Our target was a bacterial methyltransferase domain protein. Its binding site ran along a largely hydrophobic strand, flanked by helices and loops, and the binder was a miniprotein of 84 residues.

Target sequence: MPATPILSDTFDAILCIHVLEHIQEDRKAIHELYRILKPGGWAGISVPIRLDQKTYEDPSITLPEERERAFGETVHVRYYGYDLVDRLSEAGFHVQMYPGKEVDELSRQKYGLRDDENIFYCTKC

Starting binder: QKNILIIVAGLTPERVKLLLRLIKEVLEKATGKKVEMEIKAKKDEDDDDKFTLELKLKIDGDDDDRVRVIPKSADAIEDFLLNQ

In silico complex, binder last:
């Protein structure tokens, strides 16, 4: 039997941490995050990201060692770029981006942030 | 009382704690609200290879909201989101 569906407009808030880079149909997953979030709710999304280039994905790369070379980890299926904002916006989110390097230097060292960390604060009107 | 979903893949409890502390600061900047966050990692009593995260999240001092955390493989999270 299929699992019971999560109803639309169920959560006041969603945190999605280092998930989307593992999912082949990431746009479908983003759409589901938007659907289950209540109007007036927010989602915090974090992925490894390179803001100076477009998202890199290649479905023909399936071997773990090739994925590690291409995407940074053996189980990742893409390396996100600046156009992640577009994928989030296409699902209906209003997106504010907080790049890790724009957090003050003392906080970055305190939390152990790498320069490629990013937090997307997404809202549903 | 709020419903909060947290989904996390492929990270150690220590790394998750660090990222959640960053997320706390981002939330405070984005909303202008006070955010309090407590995170505990607990090994599963039935399976030594599993752990759970217990998270308490308060925004502007609201009552403790119960949080569903899914620190699982990406495949399990994909099934959770897409195969409902």
């Amino acid at each position: 039997m299929p699992a019971t569906p999560i109803l639309s407009d169920t959560f006041d808030a969603i945190l999605c941490i280092h998930v989307l880079e593992h999912i082949q149909e990431d746009r479908k997953a983003i759409h589901e995050l938007y659907r289950i979030l209540k109007p007036g709710g927010w989602a915090g999304i974090s992925v490894p990201i390179r803001l100076d280039q477009k998202t890199y994905e290649d479905p023909s790369i399936t071997l773990p060692e090739e994925r590690e070379r291409a995407f940074g980890e053996t189980v990742h299926v893409r390396y996100y770029g600046y156009d992640l904002v577009d994928r989030l916006s296409e699902a209906g989110f209003h997106v504010q981006m907080y790049p890790g390097k724009e957090v003050d230097e003392l906080s970055r060292q305190k939390y152990g942030l790498r320069d490629d960390e990013n937090i997307f604060y997404c809202t549903k009107c | 009382q709020k419903n909060i979903l947290i989904i996390v893949a492929g990270l150690t409890p220590e790394r998750v704690k660090l990222l959640l502390r960053l997320i706390k600061e981002v939330l405070e900047k984005a909303t202008g609200k006070k955010v309090e966050m407590e995170i505990k990692a607990k090994k599963d009593e039935d399976d030594d290879d599993k752990f759970t995260l217990e998270l308490k999240l308060k925004i502007d001092g609201d009552d403790d909201d119960r949080v569903r955390v899914i620190p699982k493989s990406a495949d399990a999270i994909e099934d959770f989101l897409l195969n409902q």

The binder's first strand paired with the backbone of target residues D12 to I17. Its first helix lay against target Y98, Y111, I119 and Y121, and its second reached target V19, H22, A29 and L33. All structures and binding effects here were computed; none were measured. Each variant was built on the working design, the best so far, which was initially the starting binder.

## Variant 1

We began with N3→H, L81→Y and N83→L. On the first strand, N3 hydrogen-bonded to the backbone of target T10. Near the binder's C-terminus, L81 touched target L33, and N83 grazed target A3.

The predicted verdict was a loss. H3 lacked that hydrogen bond, Y81 shifted to target I6, and L83 met target I23. Binder I77, E78 and F80 lost contacts, suggesting that the second helix had been unsettled.

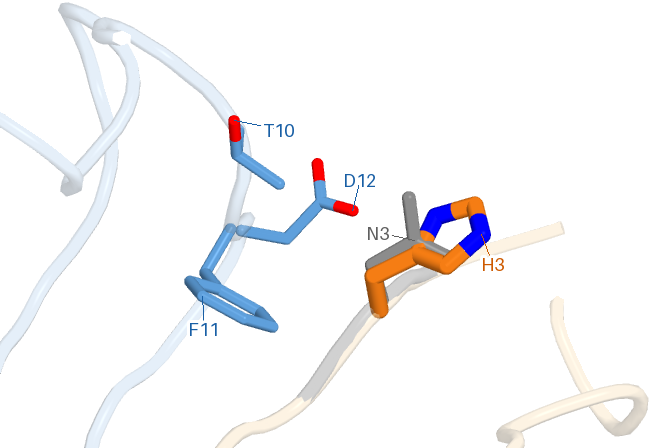
N3→H beside target T10, F11 and D12, with the old side chain gray, the new one orange and target residues blue. Only one of the repeated predictions is pictured each time, with dashes for its possible hydrogen bonds; the text goes by what most predictions agree on, which may be fewer bonds.

## Variant 2

Next came A30→F and T31→V in the first helix, with L82→Y in the second. A30 sat against target Y98 and Y121, T31 brushed that same Y121, and L82 rested on target K28 and A29.

The complex was expected to form less readily. F30 traded target Y98 for Q96, V31 made no lasting contact, and Y82 lost target A29. The aromatic rings may have been too bulky for these spots.

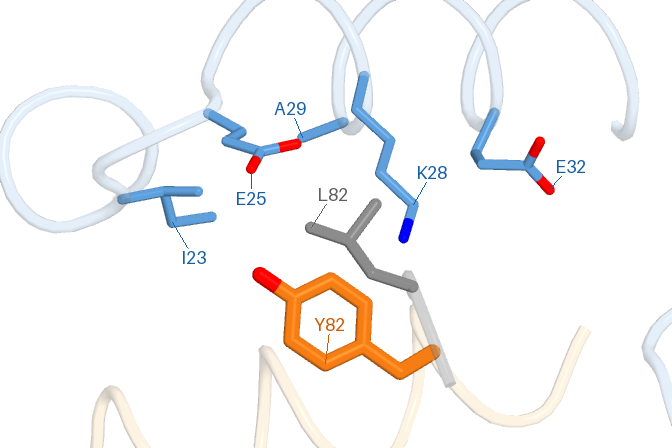
L82→Y near target K28 and A29.

## Variant 3

Here the replacements were I4→L, L27→F and L82→I. Strand residue I4 touched target A13, first-helix L27 met target W42 and Y121, and L82 lay on target K28 and A29.

The modelled interaction lost strength against the working design. All three positions kept their partners, although binder I7 parted from target C16. The contacts offered no clear explanation.

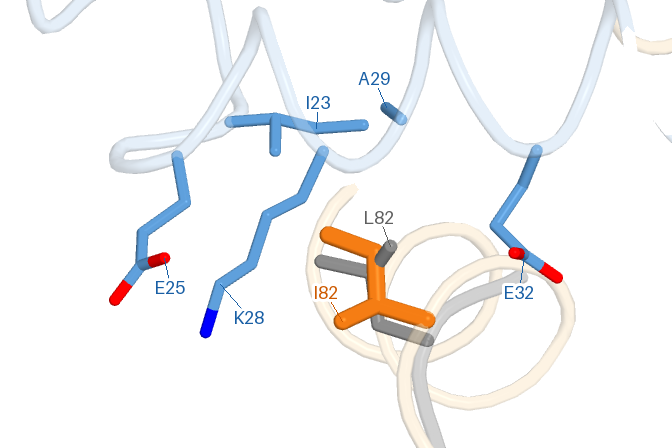
L82→I near target K28 and A29.

## Variant 4

This variant combined R15→T, L22→F and L81→E. In the first helix, R15 formed a salt bridge with target E117, close to target R114, while L22 touched target L113 and I119. L81 met target L33.

Modelling suggested that the binder lost affinity. F22 reached more of the target, but T15 and E81 made no steady contact. Losing the salt bridge, or offering a charge to a hydrophobic partner, could have been responsible.

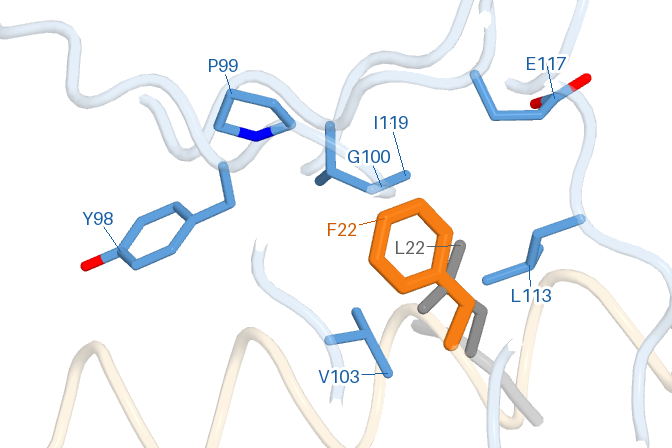
L22→F among target G100, V103, L113 and I119.

## Variant 5

Then came L5→I, E25→A and Q84→M. Strand residue L5 nestled against target F11 and I14, first-helix E25 hydrogen-bonded to target Y111, and terminal Q84 touched target P5 and I6.

The computed verdict was neutral, so the working design stayed. I5 kept both partners, A25 met target V103, and M84 lay against target I6, E32 and I36. The new packing may have offset losses, including the backbone bond from binder A9 to target I17.

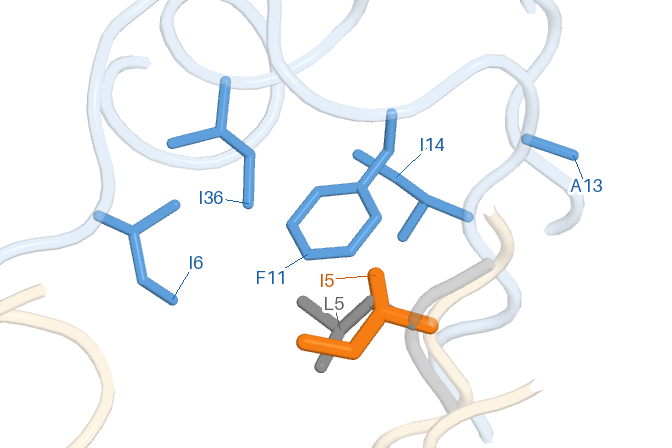
L5→I beside target F11 and I14.

## Variant 6

The next set was L5→E, A30→M and Q84→F. L5 had contacted target F11 and I14, A30 target Y98 and Y121, and Q84 target P5 and I6.

The complex was predicted to form far less readily. E5 kept the backbone pairing but lost target I14. M30 added target Q96, while F84 touched target I6 and I36 without the former hydrogen bond. A carboxylate in a hydrophobic patch was probably costly, since it sheds water without finding a polar partner.

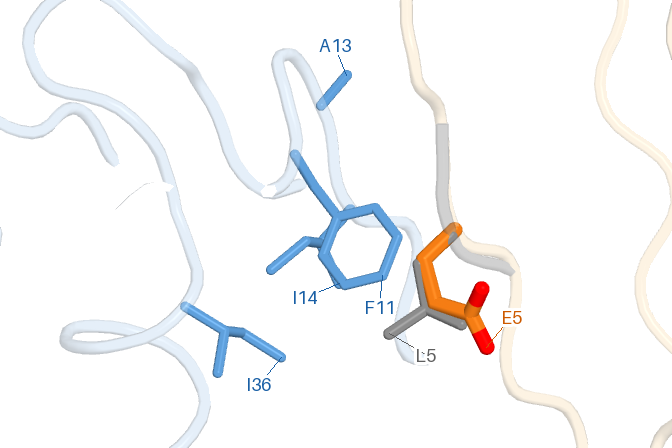
L5→E beside target F11 and I14.

## Variant 7

L5→E appeared again, now with A9→S and L22→I. L5 lay on target F11 and I14, A9 paired with the backbone of target I17, and L22 touched target L113 and I119.

The interaction weakened in the prediction. E5 again lost target I14, S9 only skimmed the surface, and I22 added target V103. The misplaced charge and the loosened strand end were both plausible causes.

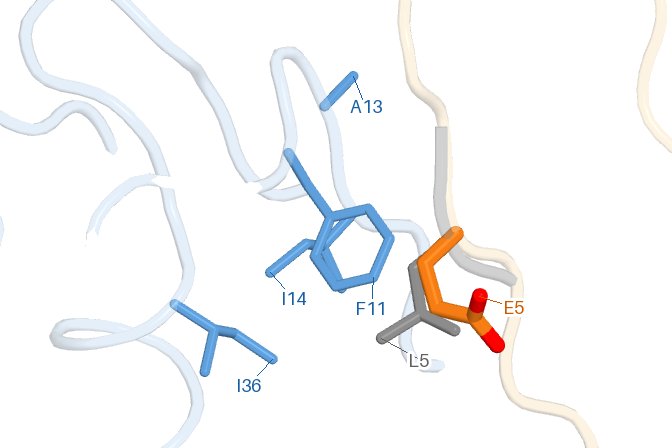
L5→E with target F11, A13, I14 and I36.

## Variant 8

This time we had N3→Q, I6→V and L18→A. On the binder's strand, N3 bonded to the backbone of target T10, and I6 touched target L15. First-helix L18 leaned on target Y111.

Modelling indicated that the binder gained affinity, and all three replacements entered the working design. Q3 lost that bond but kept the strand pairing, while V6 and A18 kept their partners. Binder L19 now reached target I17, and binder L57 target W42. Smaller side chains may have let the surfaces settle together, though no single replacement could be credited.

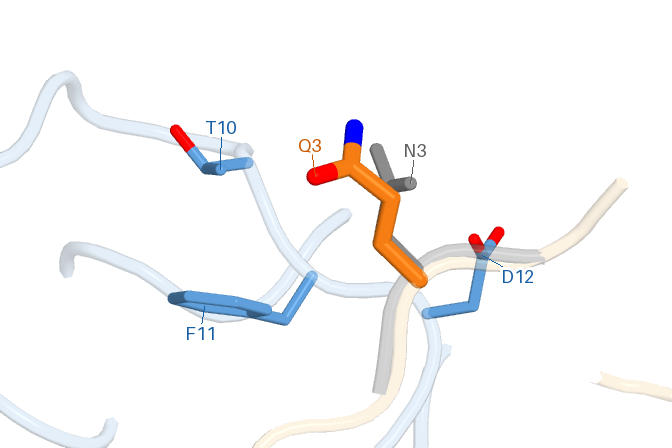
N3→Q beside target T10, F11 and D12.

## Variant 9

On that background came I7→V, L11→F and I77→L. Strand residue I7 touched target C16 and V19, loop residue L11 met target H18, and second-helix I77 also met target V19.

The verdict, as computed, was a loss. F11 and L77 kept their partners, but V7 no longer reached target C16. Valine may have been too short to fill that space.

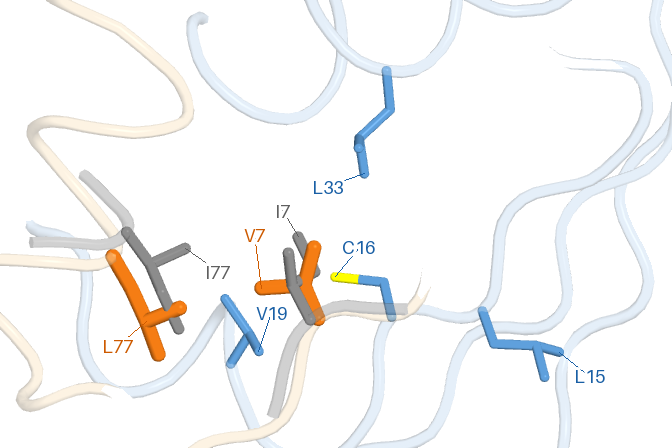
I7→V and I77→L around target C16 and V19.

## Variant 10

Next were Q3→M, A18→Y and D79→I. Q3 lay against target F11 and A18 against target Y111, while second-helix D79 had no regular partner.

The complex was expected to form about as readily, and the working design was unchanged. M3 added target T10, Y18 switched to target L113, and I79 stayed out of the interface. Binder A9, R21 and L22 lost contacts, perhaps cancelling any benefit.

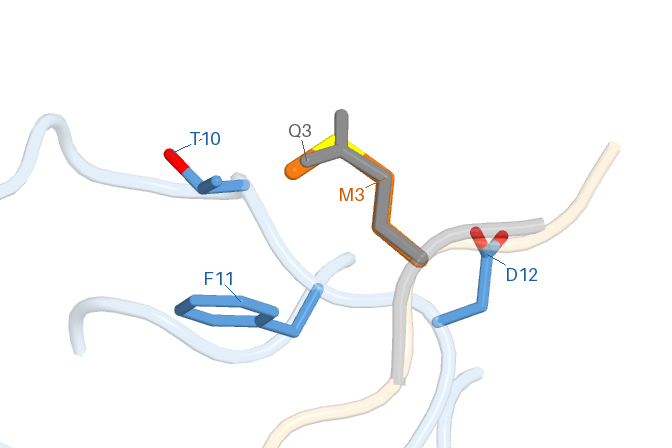
Q3→M beside target T10, F11 and D12.

## Variant 11

V8→I, L19→N and I23→M changed strand and first-helix residues that all touched target I17. L19 also met target H18 and E117, and binder I23 met target L15 and I119.

The modelled interaction kept roughly the same strength, and nothing was carried forward. I8 held its contact, N19 hydrogen-bonded to target H18 and S46, and M23 exchanged target I17 for G44. Position 19 apparently tolerated a polar group given partners to bond with.

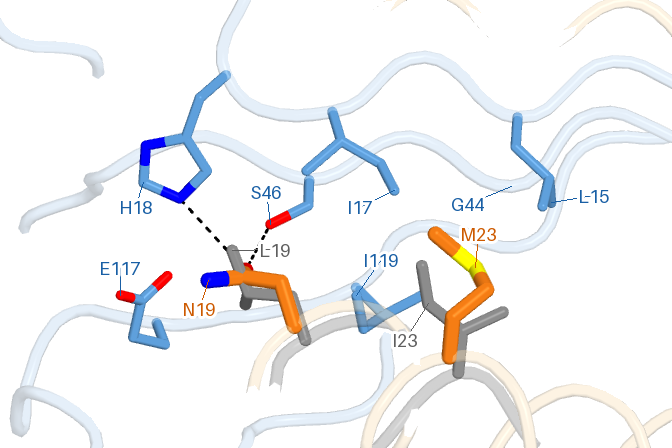
L19→N and I23→M near target I17, H18, G44 and S46.

## Variant 12

We then saw L11→F, R15→D and F80→L. L11 touched target H18, R15 paired with target E117, and second-helix F80 rested on target I6.

According to the modelling, affinity fell. F11 added target I17 and L80 kept its partner, but D15 had no stable contact. As in variant 4, the missing salt bridge was a likely contributor.

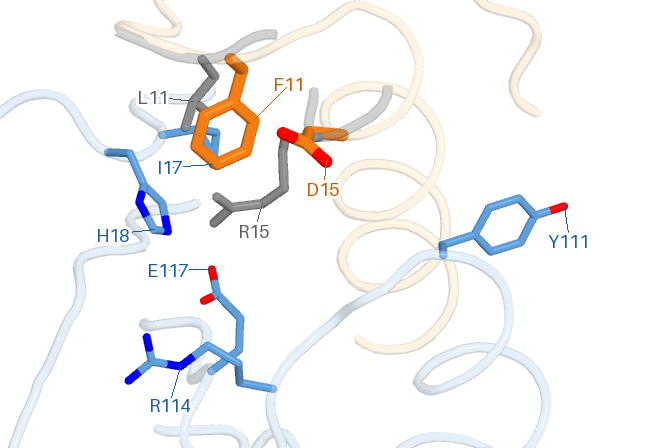
L11→F and R15→D near target H18, R114 and E117.

## Variant 13

This variant carried L5→A, A74→S and L82→T. L5 contacted target F11 and I14. In the second helix, A74 met target H22, and L82 target K28 and A29.

The prediction came out as a loss. S74 gained a hydrogen bond to target H22 and T82 kept its partners, but A5 fell short of target I14. This suggested that position 5 needed size as well as nonpolar character.

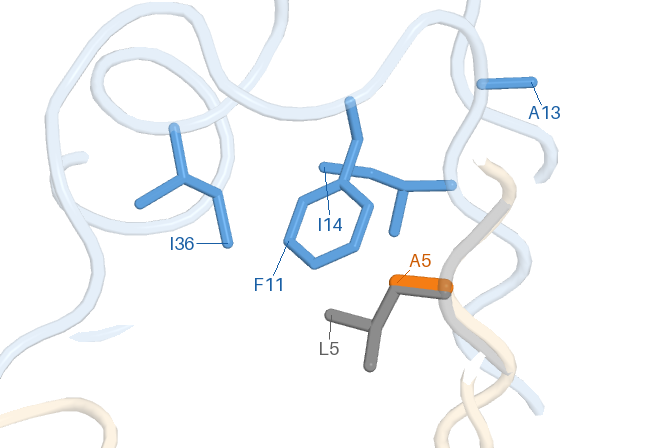
L5→A beside target F11 and I14.

## Variant 14

Next came L5→K, A9→V and A30→L. L5 sat on target F11 and I14, A9 on target V19, and A30 on target Y98 and Y121.

The complex was predicted to assemble less readily. V9 added target H22, but K5 lost target I14 and L30 lost target Y98. The hydrophobic patch around binder position 5 seemed unwelcoming to either charge.

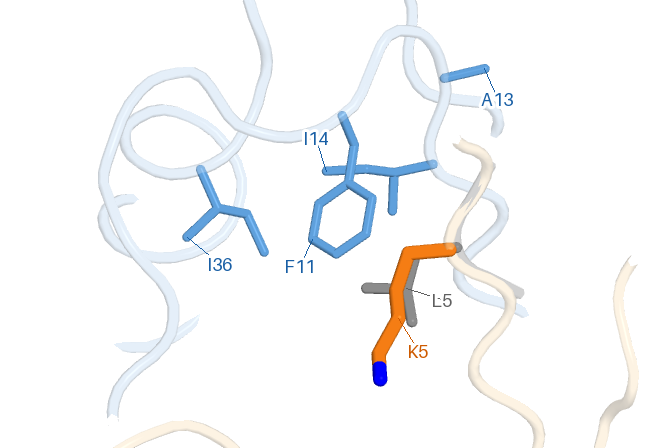
L5→K beside target F11 and I14.

## Variant 15

Here the replacements were I7→L, L19→Q and E25→K. I7 touched target C16 and V19, L19 lay among target I17, H18 and E117, and binder E25 bonded to target Y111.

The computed interaction gained strength, and this variant became the working design. L7 kept target C16 but released V19. Q19 still touched target I17 and hydrogen-bonded to target S46 and E117, while K25 moved to target V103. Glutamine plausibly suited this partly polar pocket, although its effect was never isolated.

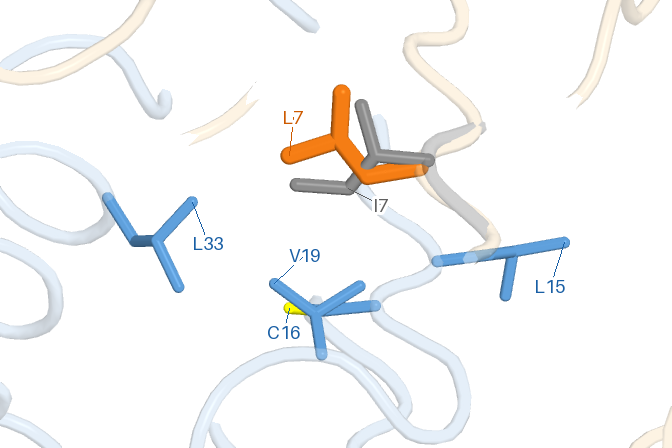
I7→L near target L15, C16 and V19.

## Variant 16

Then came R21→M, L27→I and L55→R. R21 lay against target Y111 and L27 against target W42 and Y121, while L55, on the third strand, grazed target L15.

Modelling pointed to reduced affinity. M21 and I27 kept their partners, and R55 found no steady one. Placing a charge near the hydrophobic interface may have hurt, but the contacts did not settle the cause.

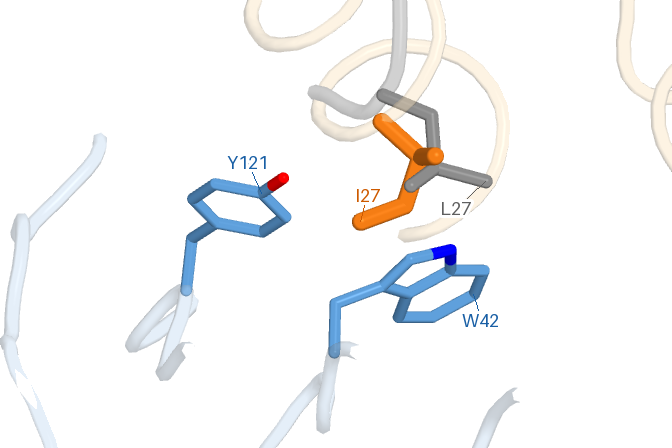
L27→I beside target W42 and Y121.

## Variant 17

This set was I23→M, K72→R and Q84→N. Binder I23 touched target L15, I17 and I119, loop residue K72 had no consistent contact, and Q84 met target I6.

The predicted verdict was a loss. M23 again swapped target I17 for G44, R72 remained unengaged, and N84 added target P5. Because the same methionine had appeared in a neutral variant, the cause remained uncertain.

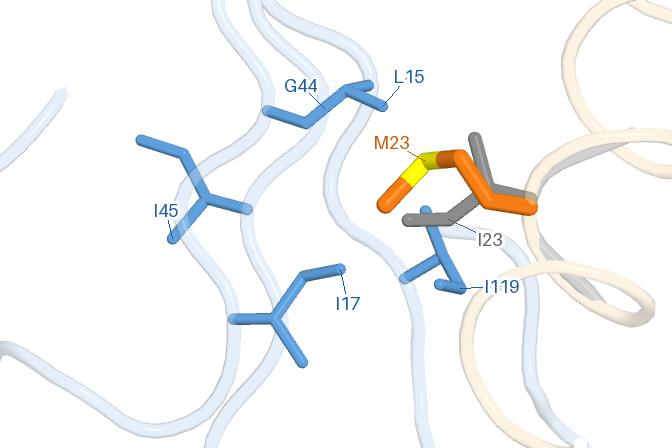
I23→M among target L15, I17, G44 and I119.

## The design and its interface

The best design overall was variant 15, predicted to bind better than the starting binder. It carried N3→Q, I6→V, I7→L, L18→A, L19→Q and E25→K.

Final binder: QKQILVLVAGLTPERVKAQLRLIKKVLEKATGKKVEMEIKAKKDEDDDDKFTLELKLKIDGDDDDRVRVIPKSADAIEDFLLNQ

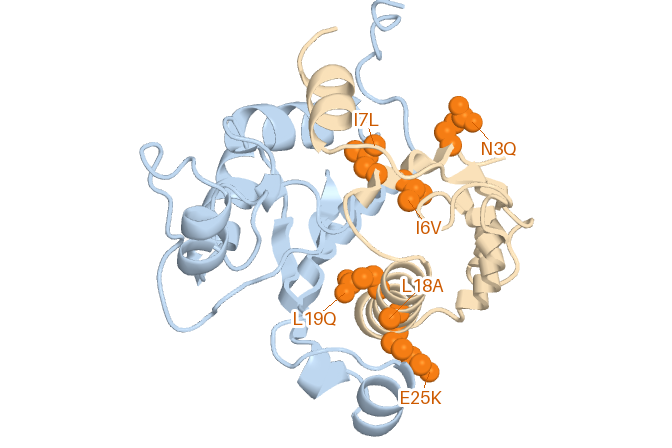
The final complex, with the target pale blue, the binder pale orange and side chains that differ from the start as orange spheres.

So what did this target want? Replacements always came in threes, so these preferences were inferences. The predictions favored a binder strand paired with the target from positions 3 to 9. Position 5 suited leucine or isoleucine, spanning target F11 and I14, and position 7 suited the same pair, which could reach target C16.

In the first helix, they favored arginine at 15 for target E117, a small residue at 18, and glutamine at 19 for target S46 and E117. Aliphatic side chains at 22, 23, 26 and 27 covered the hydrophobic surface around target W42, I119 and Y121. In the second helix, they favored leucine at 81 and 82.

The changes to avoid were those that recurred with weaker predicted binding: a charged or very small residue at 5, removal of the arginine at 15, a bulky residue at 30, and replacement of the leucines at 27, 81 or 82.